# Designing a nanobody against a stress-response A/B barrel protein

The target is a stress-response A/B barrel domain-containing protein from Hemiselmis.

Target sequence: MPVKHIVLFKFKADAGDDKISAVKDGLLALKPSLPGILDMSFGATFMHDRAQGYTHALVVDLKDKDALTEYAGNADHVAVITNHIKPNLDAPPLAMDYEF

Starting nanobody, numbered sequentially along the chain: EVQLVESGGGLVQPGGSLRLSCAASGFTVLLSAMAWFRQAPGKEREGVSGILAQYLWVYYADSVKGRFTISSDNAKNTVYLQMNSLRPEDTAVYYCARLIPFGKDYPDEKYAEYWGKGTLVTVSS

Predicted starting complex, target first:
């Protein structure tokens, strides 16, 4: 069963465009190296009033739950989190996962 | 089924160290919010530390900050609490829990959905 992995990020107000672009580029670069990734998208919300302070979303389509586990633990993914995501976060990310 | 099994408790002298382990099964620690709580005799259970493993986001209660370190070994599906510079007031039963995500960075008992049986830590000379 394919998996939809959804992550909402609350980035610091002073996180510059270059820092957010590094997050986007680093995450999207994972797709060619992880065959379990079916699709990825990352973007800023344009509807702030209902976003409860979350600023950006990542959506990842994965082949199955095993692919989700591989994605989550992948060293390049962890490097993006450590070097680009975590330093710019204002709160813990919110994540949801479902099969489709 | 979900199981959380704590280990590593015991008797230790003040200033000593212990490492608690929480072995999880039935779910993936890497994809979960995990926390340690403790309950001293005659007191309400309180949050000690929390971890969102995928994002390396950690929380510590003020009373343990600088002395305790939460971590995970995602390959072993295990959460750890390294407790250093232990004091008599750290004496408690320590519980591992999995939290329902609620968008906050502190462990709150009302959002704990699964609990371990606990492991006793006694700090005494």
């Amino acid at each position: 069963m394919p998996v939809k992995h959804i992550v909402l990020f609350k980035f610091k107000a002073d996180a510059g465009d270059d820092k957010i672009s590094a997050v986007k580029d680093g995450l999207l670069a994972l797709k060619p190296s992880l065959p379990g990734i079916l699709d990825m998208s990352f973007g800023a919300t344009f509807m702030h009033d209902r976003a409860q302070g979350y600023t950006h979303a990542l959506v990842v389509d994965l082949k199955d739950k095993d692919a989700l586990t591989e994605y989550a633990g992948n060293a390049d993914h962890v490097a993006v989190i450590t070097n680009h995501i975590k330093p710019n976060l204002d709160a813990p990310p919110l994540a949801m996962d479902y099969e489709f | 089924e979900v199981q959380l099994v704590e280990s590593g408790g015991g008797l230790v002298q003040p200033g000593g160290s212990l490492r608690l382990s929480c072995a999880a099964s039935g779910f993936t620690v890497l994809l979960s919010a995990m926390a340690w709580f403790r309950q001293a005799p005659g007191k309400e259970r309180e949050g000690v530390s929390g971890i969102l493993a995928q994002y390396l986001w950690v929380y510590y209660a003020d009373s343990v900050k600088g002395r305790f370190t939460i971590s995970s070994d995602n390959a072993k599906n295990t959460v750890y609490l390294q407790m250093n510079s232990l004091r008599p007031e750290d004496t408690a039963v320590y519980y591992c829990a999995r939290l329902i995500p609620f968008g906050k960075d502190y462990p709150d008992e009302k959002y704990a959905e699964y609990w371990g049986k606990g492991t006793l830590v006694t700090v005494s000379s």

All structures and binding changes here come from computational prediction, with no laboratory measurement.

## CDR1 and CDR2 along the target's helices

Q: The starting nanobody is our first template. Its T28 grazes target T69, and its L30 rests on target A72. What does T28P+L30I do?

A: It is expected to help and becomes the template. Both contacts persist, while binder D105 leaves target P92. Proline and branched isoleucine may stiffen CDR1, though the contacts don't explain the gain.

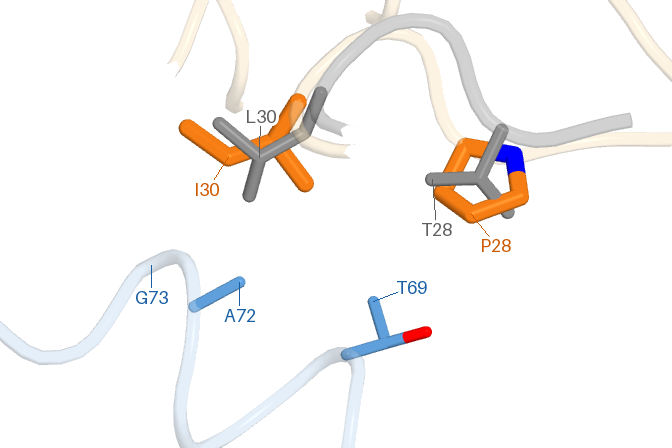
T28P+L30I near target T69, A72 and G73, with old side chains gray, new ones orange and target residues blue. Here and below, any dashes link polar atoms that lie close in one sampled model; the text counts only contacts that most of the models share.

Q: Binder Q54 lies against target A72 and I81, L56 hydrogen-bonds through backbone to target K86, and F102 has no steady contact. How does Q54E+L56S+F102I fare?

A: It is predicted to strengthen binding and is carried forward. E54 hydrogen-bonds to target H77, S56 keeps the backbone bond, and I102 brushes target L94. Carboxylates pair well with histidine, a plausible contribution, though no mutation is isolated.

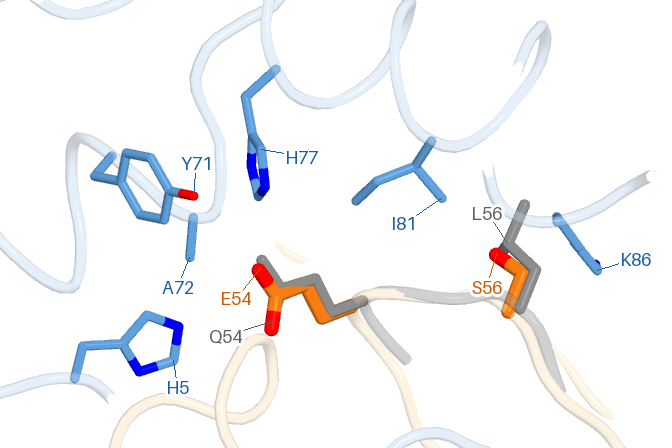
Q54E+L56S beside target A72, H77, I81 and K86.

Q: Binder I30 meets target A72, E54 bonds to target H77, and Y55 covers target F9, I81, I85 and P93. What follows from I30L+E54D+Y55V?

A: This candidate is computed to be strongly unfavorable and cannot be placed reliably. The starting nanobody tolerated L30, so suspicion falls on the shorter reach of aspartate and valine.

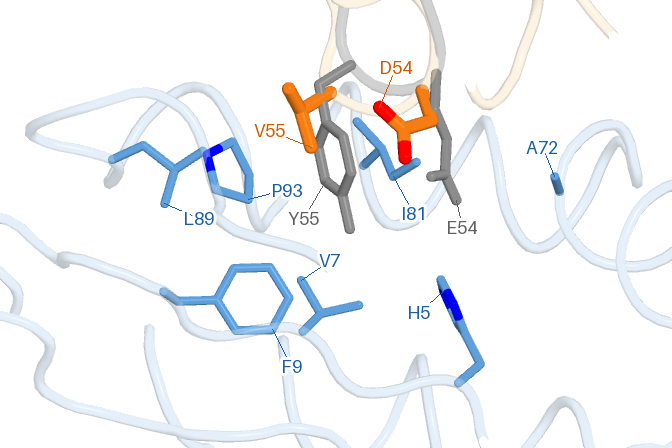
E54D+Y55V laid onto the template's pose, near target V7, F9, I81 and P93.

Q: With binder I30 on target A72 and S56 bonded to target K86, what about I30F+S56R?

A: Predicted binding weakens sharply, and no trustworthy complex emerges. Phenylalanine may crowd the helix, or arginine may repel the target's lysine.

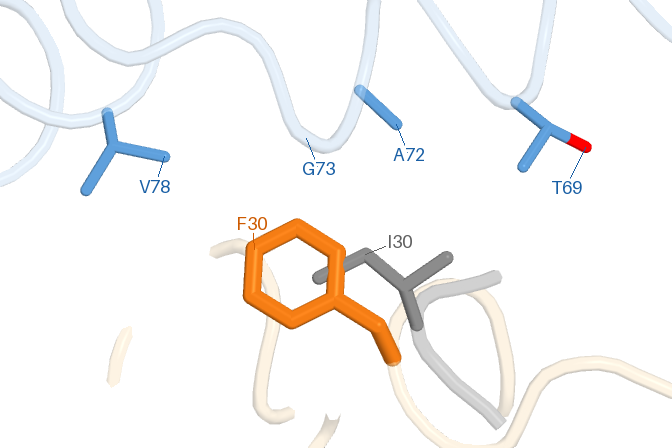
I30F near target T69, A72, G73 and V78.

## The target's loop from L89 to P93, and its surroundings

Q: Binder L52 skims target P92 and P93, while W57 lies across target L89, A91 and P92. What does L52F+W57M bring?

A: It is expected to hurt. F52 only grazes target P93 and A95, and M57 meets target K86 and P92 but loses L89 and A91. A flexible methionine probably covers this loop less well than a broad indole ring.

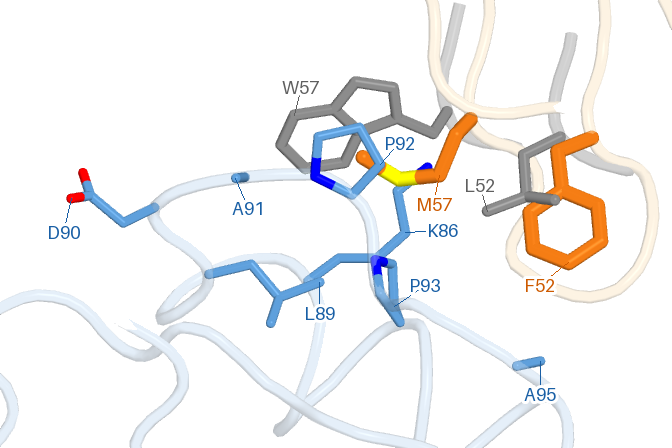
L52F+W57M along target K86, L89, A91, P92 and P93.

Q: Binder L31 contacts target L68 and A72, S56 bonds to target K86, and D105 is back against target P92. How does L31Q+S56Q+D105M compare?

A: The combination is computed to be unfavorable. Q31 keeps target L68 but loses A72. The other two positions hold their contacts, and binder W57 adds target D90. Polar glutamine may be a poor match for the nonpolar spot under position 31.

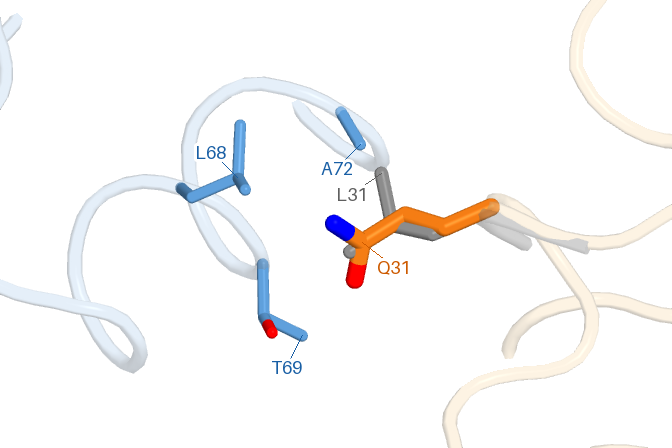
L31Q beside target L68, T69 and A72.

Q: Neither binder A53 nor P101 steadily touches the target. What happens with A53V+P101R?

A: The pair is predicted to strengthen binding, giving a new template. Neither new residue makes steady contact, but binder P28 and L31 settle against target T69, and L52 against target P92. The effect is presumably indirect, through loop shape.

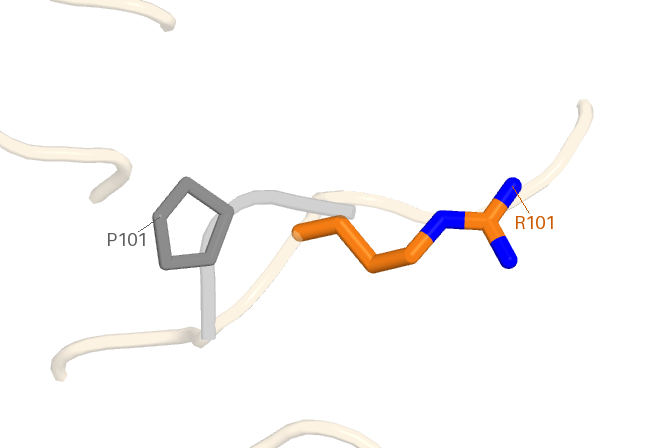
P101R, with the earlier binder laid onto the new pose and no target residue close enough to draw.

## The helical face and the hydrophobic patch around F9

Q: Binder I30 sits on target A72, and L31 spans target L68, T69 and A72. What is the effect of I30Y+L31K?

A: It is expected to hurt badly, leaving the binder's placement uncertain. A bulky ring and a charge probably fit poorly where compact hydrophobic side chains lay.

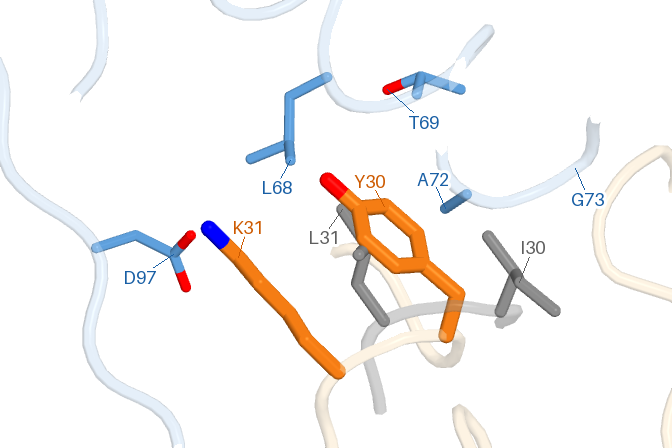
I30Y+L31K near target L68, T69, A72 and G73.

Q: Binder L52 touches target P92, and Y55 covers target F9, I81, I85 and P93. Where does L52Y+Y55W lead?

A: Predicted binding is essentially unchanged, so the template stays. Y52 keeps target P92, and W55 keeps tyrosine's partners and adds target V7, while binder L31 loses target T69. The patch apparently accepts either large aromatic.

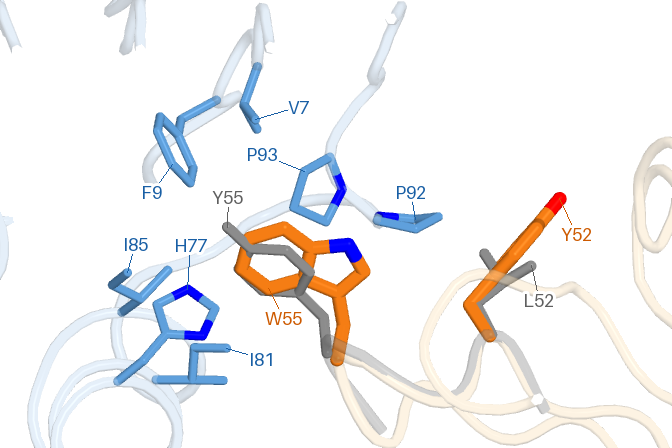
L52Y+Y55W among target V7, F9, I81, I85, P92 and P93.

Q: Starting from those same contacts of binder L52 and Y55, what does L52R+Y55H do?

A: It is computed to be very unfavorable. R52 hydrogen-bonds to the backbone of target P93, but H55 retains only target I81 and P93. Histidine is likely too small and polar for this patch, and the new bond does not appear to compensate.

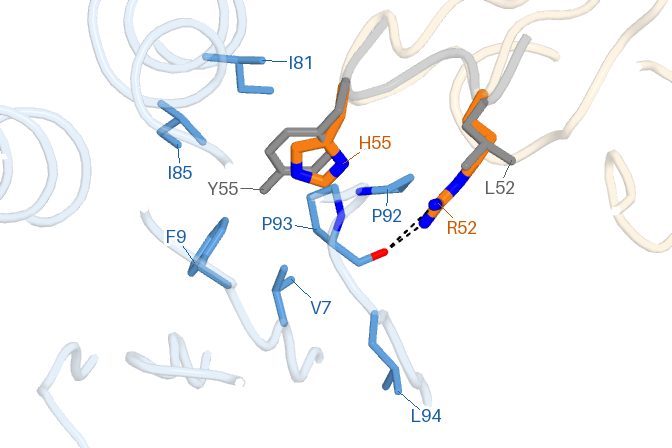
L52R+Y55H near target F9, I81, I85, P92 and P93.

Q: Binder P28 rests on target T69, and S56 has its backbone bond to target K86. How about P28N+S56P?

A: Binding is predicted to weaken. Both contacts survive and binder E54 gains target I81, but Y55 loses target F9 and I85. Proline's constrained backbone may shift the neighboring tyrosine, although P28N could also contribute.

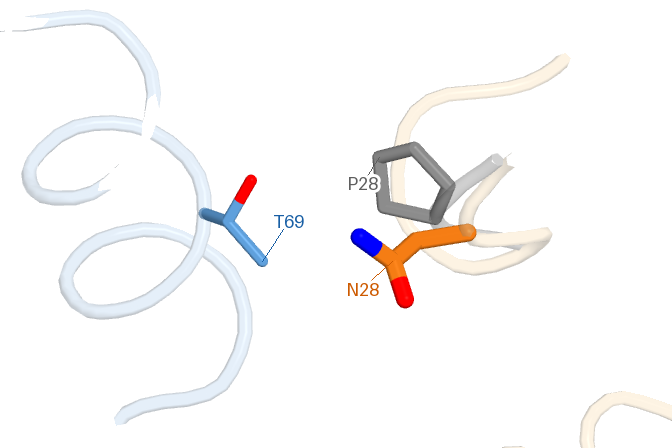
P28N beside target T69.

## CDR3 and the contacts around it

Q: Binder V58, P107, K110 and Y111 all lack steady target contacts. What comes of V58I+P107V+K110E+Y111D?

A: This candidate is expected to help and becomes the template. The four positions still make no steady contact. However, binder I102 now rests on target P92, and K104 forms a salt bridge and a hydrogen bond with target D90, the latter to its backbone. Binder P28 and L31 lose target T69. CDR3 may have resettled, though no single mutation can be credited.

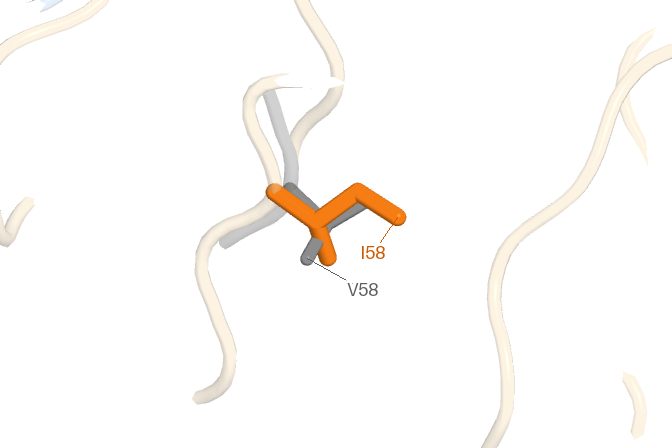
V58I, with no target residue close enough to draw.

Q: Binder L31 touches target L68 and A72, Y55 covers target V7, F9, I81, I85 and P93, and K104 pairs with target D90. What does L31V+Y55D+K104R yield?

A: A large loss of binding is predicted, with no dependable docking. Aspartate on the hydrophobic patch is the likeliest cause, since the other mutations are more conservative.

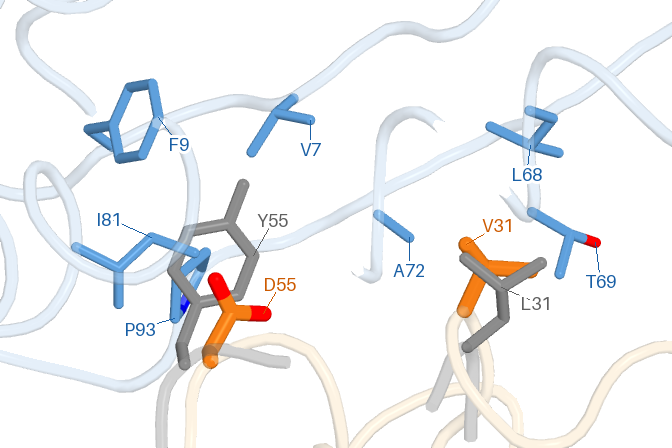
L31V+Y55D near target V7, F9, L68, A72, I81 and P93.

Q: Binder Y55 has those same five partners, and G103 grazes target P92. How does Y55D+G103A fare?

A: It is expected to hurt severely. D55 keeps only target P93, A103 still skims target P92, and binder L31 loses target A72. A short, charged side chain presumably cannot replace the ring's hydrophobic coverage.

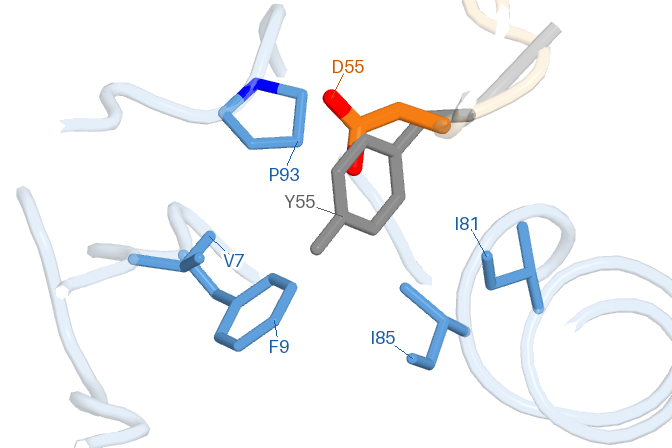
Y55D facing target V7, F9, I81, I85 and P93.

Q: Binder L52 brushes target P92 and P93, S56 bonds to target K86, W57 spans target L89 through P92, and I102 meets target P92. What about L52N+S56D+W57M+I102V?

A: The set is computed to be highly unfavorable. D56 adds a salt bridge to target K86, but N52 loses steady contact, M57 keeps only target A91 and P92, and V102 merely grazes P92. Binder K104 also loses both bonds to target D90. One new charge pair seemingly cannot offset so much lost contact.

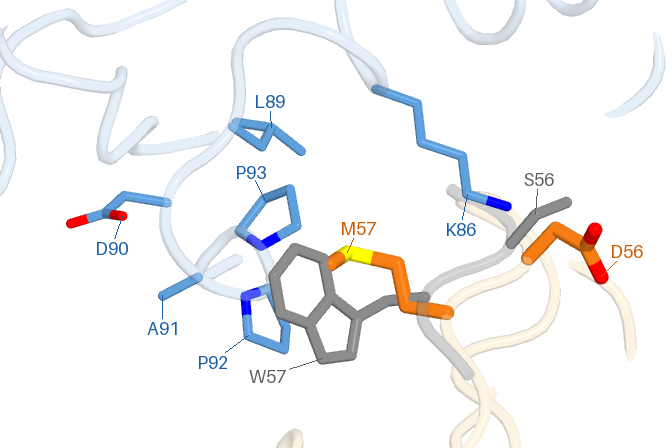
S56D+W57M along target K86, L89, D90, A91 and P92.

Q: With binder I30 against target A72 and L52 skimming target P92 and P93, what does I30D+L52F do?

A: It is predicted to weaken binding greatly, and the pose becomes unreliable. An earlier candidate with F52 still docked, which points toward the charge placed against the target's alanine.

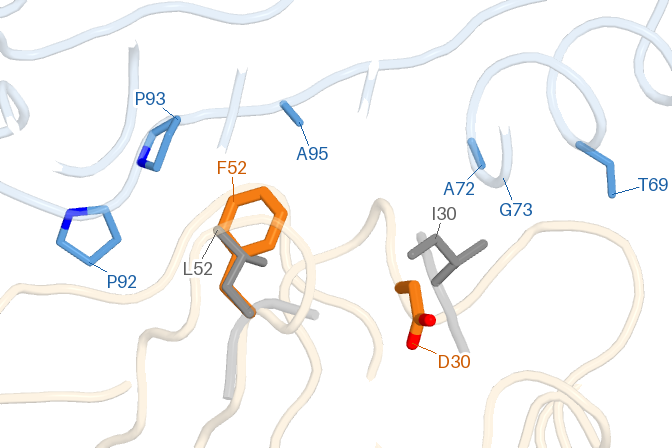
I30D+L52F near target T69, A72, P92, P93 and A95.

## What the target wants

The best design is the template produced by V58I+P107V+K110E+Y111D. It is predicted to bind far better than the starting nanobody, with moderate confidence in its interface.

Its sequence: EVQLVESGGGLVQPGGSLRLSCAASGFPVILSAMAWFRQAPGKEREGVSGILVEYSWIYYADSVKGRFTISSDNAKNTVYLQMNSLRPEDTAVYYCARLIRIGKDYVDEEDAEYWGKGTLVTVSS

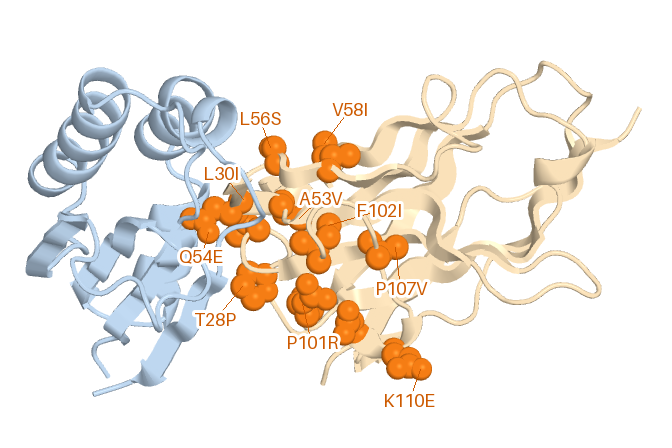
The whole final complex, with the target pale blue, the binder pale orange and side chains that differ from the start as orange spheres.

The predictions favor a large aromatic, tyrosine or tryptophan, at binder position 55, over target V7, F9, I81, I85 and P93. They also favor aliphatic side chains at binder 30 and 31, against target A72 and L68, and tryptophan at 57, along target L89 through P92, with I102 also meeting P92.

Polar contacts complete the modelled interface: binder E54 lies against target H77, S56 makes a backbone bond to target K86, and K104 pairs with target D90. Mutations away from the contact surface are worth exploring too, since two such sets improved predicted binding.

The predictions argue against small or charged residues at binder 55, aromatic rings or charges at 30, polar residues at 31 and methionine at 57. Every candidate changed several positions, so these preferences remain inferences.